# A helical minibinder against a DUF1476 domain-containing protein

The starting design is a 64-residue minibinder whose two helices lie against a mostly helical site on a DUF1476 domain-containing protein.

Target: MAGRAIDGRCPDVSGACGAVLSEMTTFDDREKAFEAKFVLDQEQEFKAIARRNRMLGLWAAEKMGLSSESADQYAAAVVRADFEQPGDEDVFRKVAGDFKASGLSVSEGEIRSKIDELASIAREGIRAGE

Starting binder: QVLTIEDLRAILRYYMYKYIEILIDLEENGGSPEEYKEAEEIYEEAKEKFLEFYRIAKEEEKNQ

Backbone model:
Amino acid sequence: MAGRAIDGRCPDVSGACGAVLSEMTTFDDREKAFEAKFVLDQEQEFKAIARRNRMLGLWAAEKMGLSSESADQYAAAVVRADFEQPGDEDVFRKVAGDFKASGLSVSEGEIRSKIDELASIAREGIRAGE
Amino acid sequence: QVLTIEDLRAILRYYMYKYIEILIDLEENGGSPEEYKEAEEIYEEAKEKFLEFYRIAKEEEKNQ
């Protein structure tokens, strides 16, 4: 009751003054939040790429007529192929080379189109929060 | 000596790929819940070291 409109001061530090202090005192927390977001964004990207490469490997294994056990092993090899160099070229070359070695005539365009298709599917699955 | 965004991304990619490789091995070999937890702890420790590198890079950027 006393001191409301008369004083003009902010006597309660949990109100507007608390909000201002929270902004100022969270500078280190904001930097930590940026760090966490940077890591999270990169992890989500890497998961999507790995998921895409696994699906690509399973697709390629089916075309080559591999058993389910061999298909799982091949898909893992496709995921590992991306570990050596950034970008999609190592994965593309592995699949294209393995098709050629198996006597399959799958065009570069079909392989690249499948990579793009599976990239979209993998990103959607990651966004859905698995 | 100055770490770029690309350098930081490459470091994190390395640790994430090692983690994914372990997970693939566990899935193929029927890994136990304890083995999965150990793999996660190793990756979390690597993330902490990554953050140390990130903070060093930020400090060097300030001192330019």

Binder helix 1 makes most of the contacts. Its L8, R9 and L12 meet target F38, V39 and Q42, and its R13 and M16 reach target F46. Further along, binder Y17, I20 and E21 surround target F83, while binder I24 and D25 meet target R80. Helix 2 covers target F34, F38 and V39 and forms salt bridges with target E35 and E43.

All structures and outcomes here come from computational prediction, and none has been measured. Substitutions always refer to the binder.

## Along helix 1

Set against the starting design, R9K+R13F+I24L is predicted to bind better. Binder K9 keeps the contact with target Q42, and binder L24 still lies against target V79 and R80. The bigger change is at position 13, where arginine touched target F46 and P86 and phenylalanine now spreads over Q42, E45, F46 and I49. An aromatic ring plausibly suits that partly nonpolar patch, but the substitutions arrive together, so none can take the credit. All three carry forward.

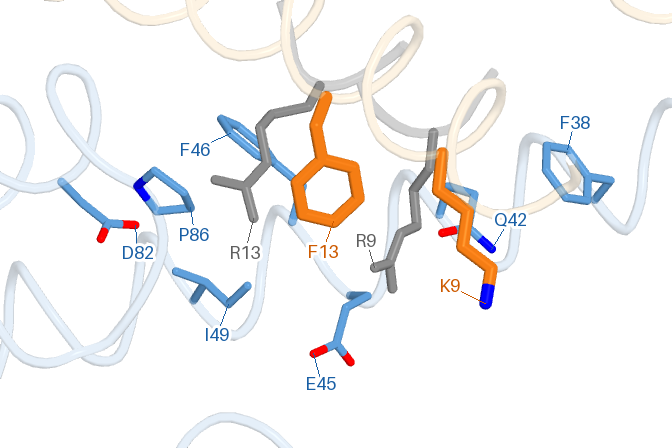
R13F and R9K near target F38, Q42, E45, F46 and I49, with old side chains in gray, new ones in orange and target residues in blue. Each close-up shows one of several predicted models, with close polar atoms joined by dashes; the text goes by what most predictions agree on, which may be fewer bonds.

The L12V variant also performs better in the model than the best design so far. Like leucine, valine touches target V39 and Q42, but the pose shifts. Binder I5 gains target F34 and binder L8 gains target E35 and V39, while binder F13 and M16 give up some contacts around target Q42. The shorter side chain may let the start of helix 1 settle closer. L12V is kept.

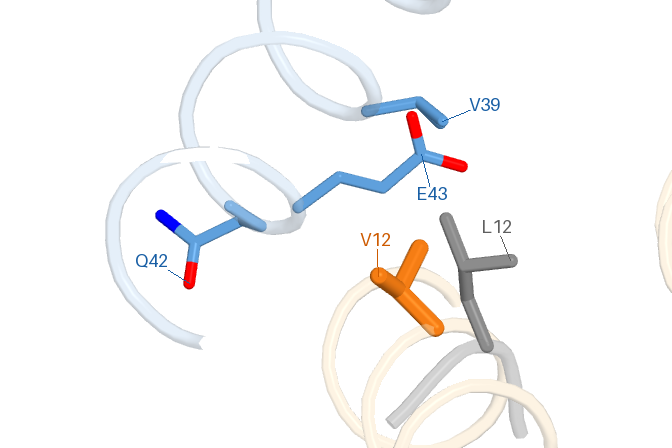
L12V beside target V39, Q42 and E43, with the old binder laid onto the new pose.

With I20V+E21I+L24P, predicted binding deteriorates sharply, and the model cannot place the binder reliably. Before the change, binder I20 touches target F46 and F83, binder E21 forms a salt bridge with target R80, and binder L24 covers target A76, V79 and R80. The variant shrinks one side chain, removes a charge and puts proline into a helix. Any of these could be responsible.

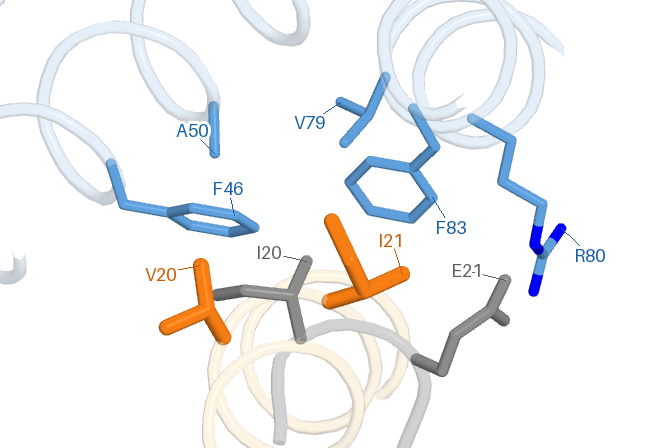
E21I and I20V near target F46, R80 and F83, with the variant laid onto the earlier pose.

## Helix 2 and the middle of helix 1

The complex bearing F50L is likely much looser than that of the best design so far, and its pose is uncertain. Binder F50, on helix 2, touched target F38 and V39 in the starting design but has no stable target contact by this stage. Lost contacts therefore don't explain the result. The ring may instead help hold the binder's helices together.

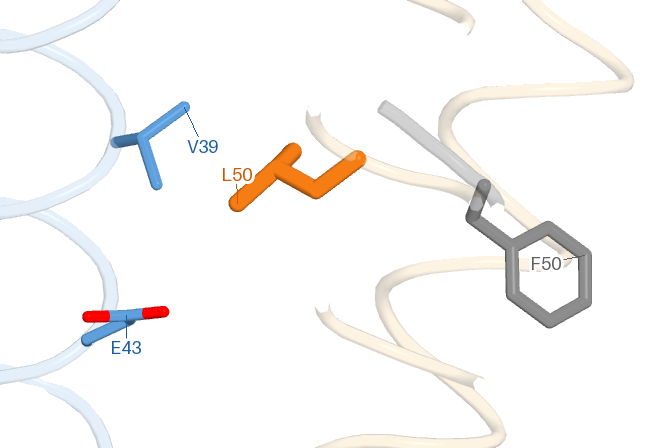
F50L near target V39 and E43, with the variant laid onto the earlier pose.

Compared with the best design so far, M16N+Y17F gives far inferior predicted binding. Binder M16 normally lies across target E43, F46 and K47, and binder Y17 touches target F83, but the variant has no dependable pose. Asparagine is shorter, more polar and less comfortable in a helix than methionine, which makes it a reasonable suspect. Its effect cannot be separated from losing the tyrosine hydroxyl.

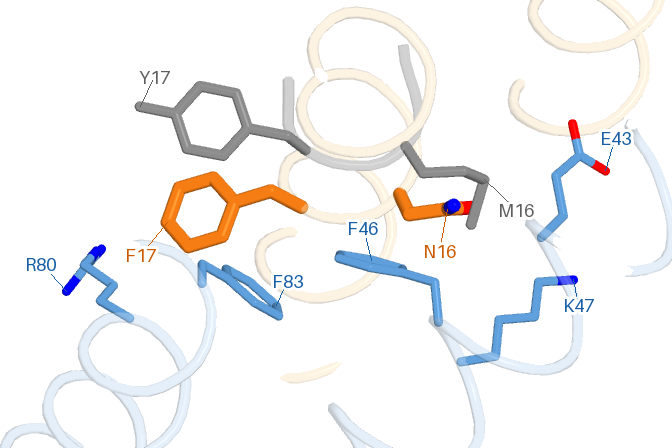
M16N and Y17F beside target E43, F46, K47 and F83.

Y54F performs far worse in the model too, leaving the binder's placement unresolved. Binder Y54, on helix 2, only grazes target E35, and the substitution removes just its hydroxyl. So light a contact does not account for so large a drop.

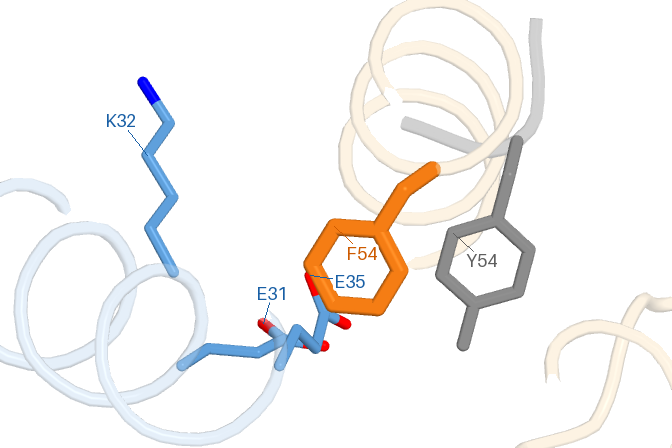
Y54F near target E31, K32 and E35, with the variant laid onto the earlier pose.

For Y19W, predicted binding falls steeply and no trustworthy pose emerges. Binder Y19 sits on helix 1 without a consistent target contact. The larger tryptophan might crowd its neighbours, though the contacts offer no evidence of that.

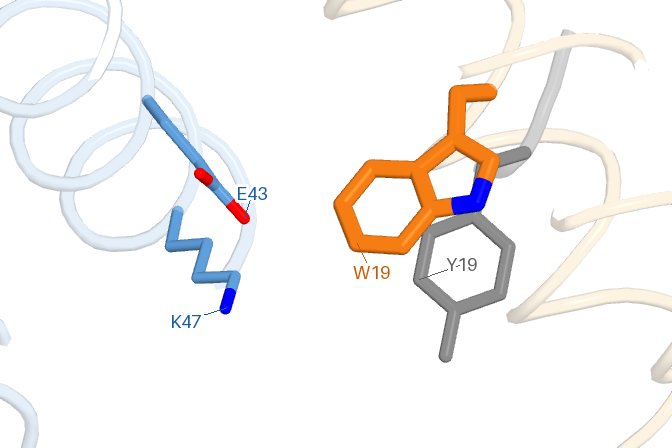
Y19W near target E43 and K47.

The complex with Y17R+E38L is likely tighter than that of the best design so far. Binder Y17 touched target F83, whereas arginine reaches both F46 and F83. Its long aliphatic stem and flat, charged tip can both lie against aromatic rings, which may suit this spot. Binder position 38, on helix 2, has no lasting target contact as either glutamate or leucine, but it could act through the fold. The gain belongs to the pair, and both carry forward.

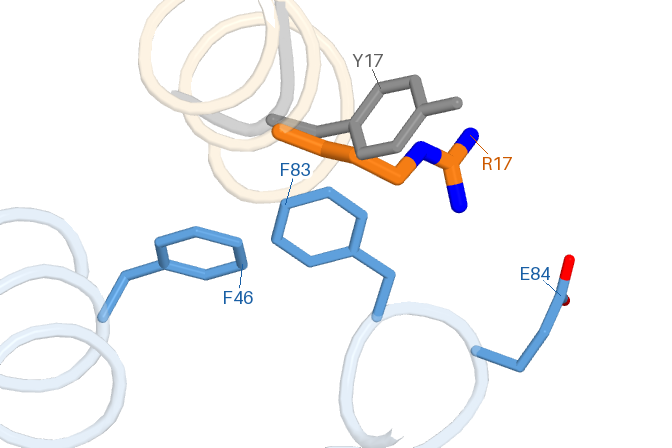
Y17R beside target F46, F83 and E84.

## Around target V39, Q42 and E43

Measured against this updated design in the model, V12F+F50L has far inferior predicted binding. Binder V12 touches target V39, Q42 and E43, while phenylalanine retains only Q42. The pose shifts, and binder L50 picks up target F38, V39 and Q42. However, binder I5 loses target F34 and binder L8 loses target E35 and V39, the very contacts that came with L12V. The ring may be propping the start of helix 1 away from the target.

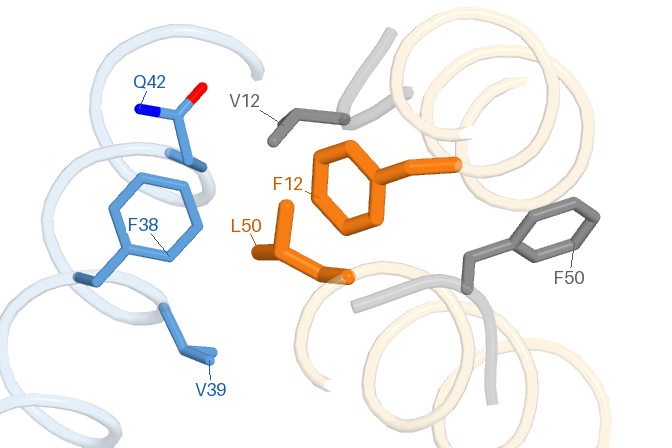
V12F and F50L near target F38, V39 and Q42, with the old binder laid onto the new pose.

Y19W, tried again with R17 and L38 in place, is still predicted to perform far worse than the best design so far. This time there is a pose to inspect. Neither tyrosine nor tryptophan makes steady contact with the target, but binder Y43 loses its hydrogen bond to target E43. That suggests an indirect disturbance, although it may not explain the whole drop.

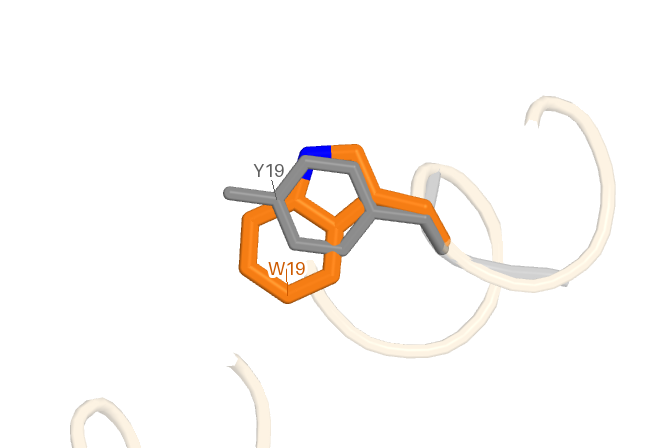
Y19W, with no target residue close enough to be drawn.

With K18P+F50L, expected binding deteriorates heavily and the model settles on no reliable arrangement. Neither original side chain holds a steady target contact. Proline at binder position 18 removes a backbone hydrogen bond in the middle of helix 1, but F50L was already costly alone, so the proline's share is unknown.

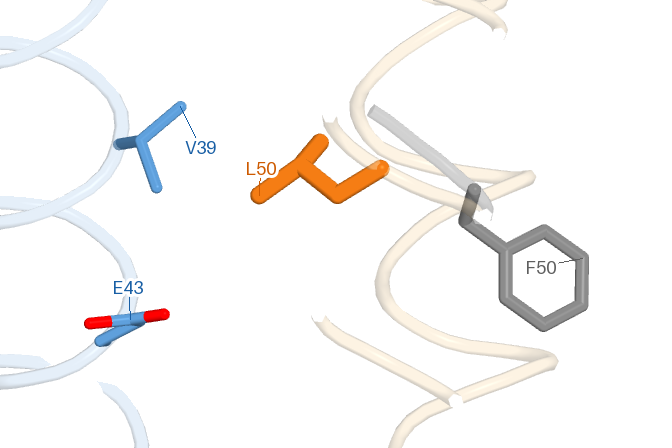
F50L near target V39 and E43, with the K18P+F50L variant laid onto the earlier pose.

The complex carrying V12F alone is likely much looser, with no credible pose. This isolates the substitution. Valine fits against target V39, Q42 and E43 and has already outperformed leucine, so the simplest inference is that this site has little room for a large side chain.

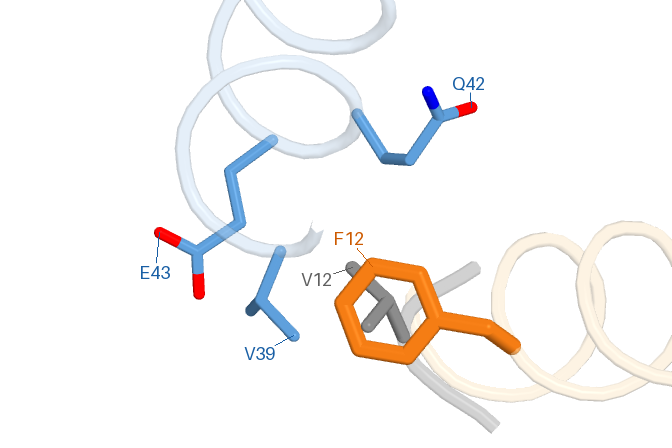
V12F beside target V39, Q42 and E43.

Set against the best design so far, V12F+Y43A+F50L is predicted to be inferior. Binder F12 touches target Q42 and E43 but loses V39, and binder A43 cannot make the tyrosine's hydrogen bond to target E43. In the shifted pose, binder L50 reaches target F38, V39 and Q42, and binder K9 forms a salt bridge with target E45. Binder I5 and L8 again lose contacts. The penalty is milder than for V12F+F50L, perhaps because alanine frees room for the new ring.

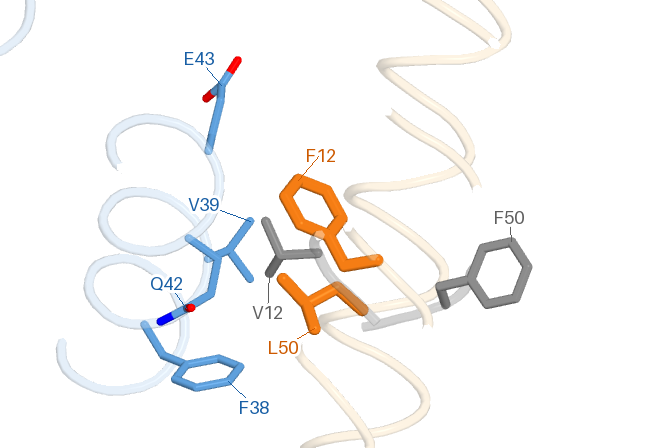
V12F and F50L near target F38, V39, Q42 and E43, with the old binder laid onto the new pose.

V2P+V12F performs far worse in the model, which cannot dock it with confidence. Binder V2 lies in the N-terminal loop with no regular target contact. Replacing the valine that meets target V39, Q42 and E43 is enough to explain the result, and proline evidently does not rescue it.

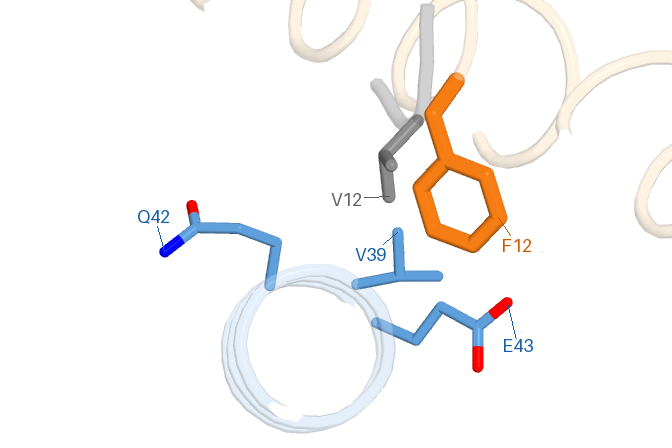
V12F beside target V39, Q42 and E43, with the V2P+V12F variant laid onto the earlier pose.

## The F46, R80 and F83 patch

With I20A, predicted binding deteriorates greatly and the pose becomes uncertain. Binder I20 touches both target F46 and F83, and alanine's methyl group is probably too short to cover those rings. This points to a need for nonpolar bulk, and it fits the earlier variant containing I20V.

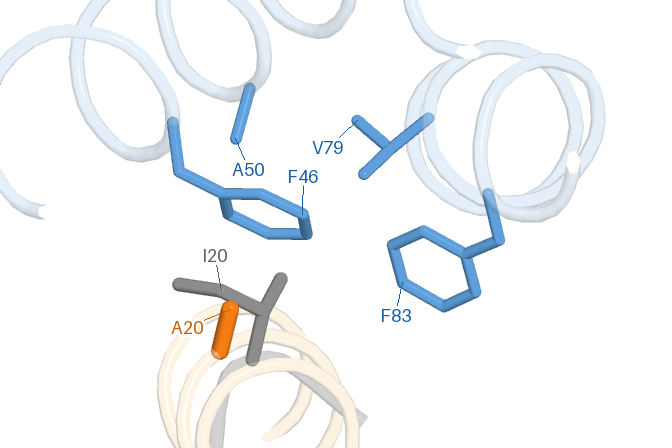
I20A near target F46, A50, V79 and F83, with the variant laid onto the earlier pose.

The complex bearing I42V is likely looser than that of the best design so far. Binder position 42, on helix 2, has no persistent target contact with either side chain. Even so, binder E21 loses its contact and salt bridge with target R80. Removing a methyl group may alter how helix 2 supports helix 1.

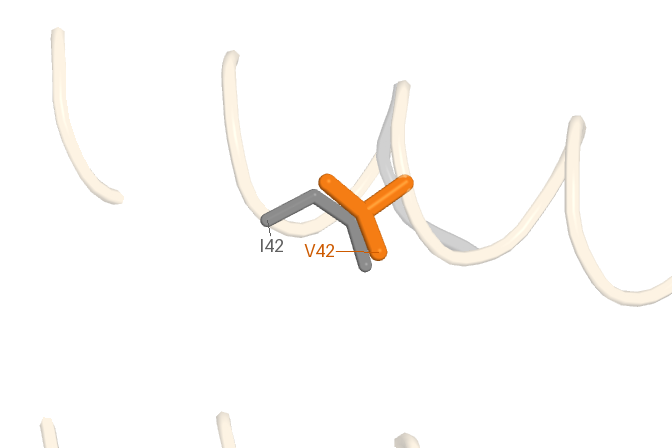
I42V, with no target residue close enough to be drawn.

## What this target wants from a binder

The best design overall carries R9K+L12V+R13F+Y17R+I24L+E38L. It is predicted to bind far better than the starting design, with a confidently modelled interface.

Final binder: QVLTIEDLKAIVFYYMRKYIEILLDLEENGGSPEEYKLAEEIYEEAKEKFLEFYRIAKEEEKNQ

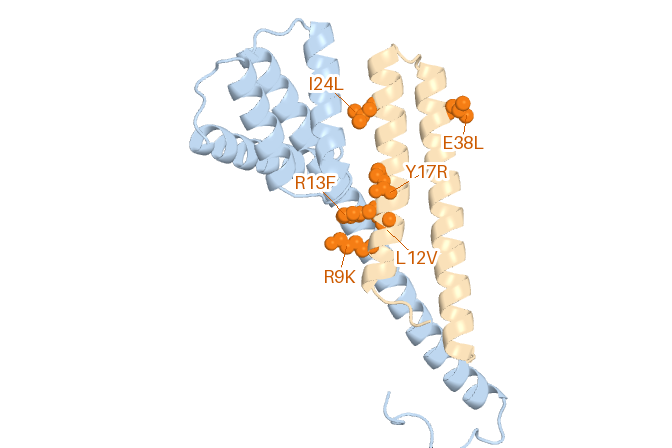
The whole final complex, with the target in pale blue, the binder in pale orange and side chains that differ from the start as orange spheres.

The predictions favor a continuous helix 1 that covers two nonpolar patches. At the first, binder I5 and L8 lie over target F34, F38 and V39, with K9 alongside and a compact valine at position 12. At the second, binder F13, M16, R17 and I20 gather around target F46, with the last two also covering F83, while binder L24 meets target A76 and V79. The evidence is clearest for a small side chain at binder position 12 and nonpolar bulk at 20, since the other positions were changed only in combination or not at all.

Complementary polar groups border these patches in the model. Binder E21, D25 and E28 pair with target R80, binder E27 with target R54, and binder K62 with target E31. Target E43 takes hydrogen bonds from binder Y15 and Y43 and a salt bridge from binder K47.

The predictions argue against a large ring at binder position 12, a smaller side chain at 20 and, less directly, proline within helix 1. They also favor keeping binder Y19, I42, F50 and Y54, where even conservative substitutions weaken predicted binding despite little or no direct contact with the target.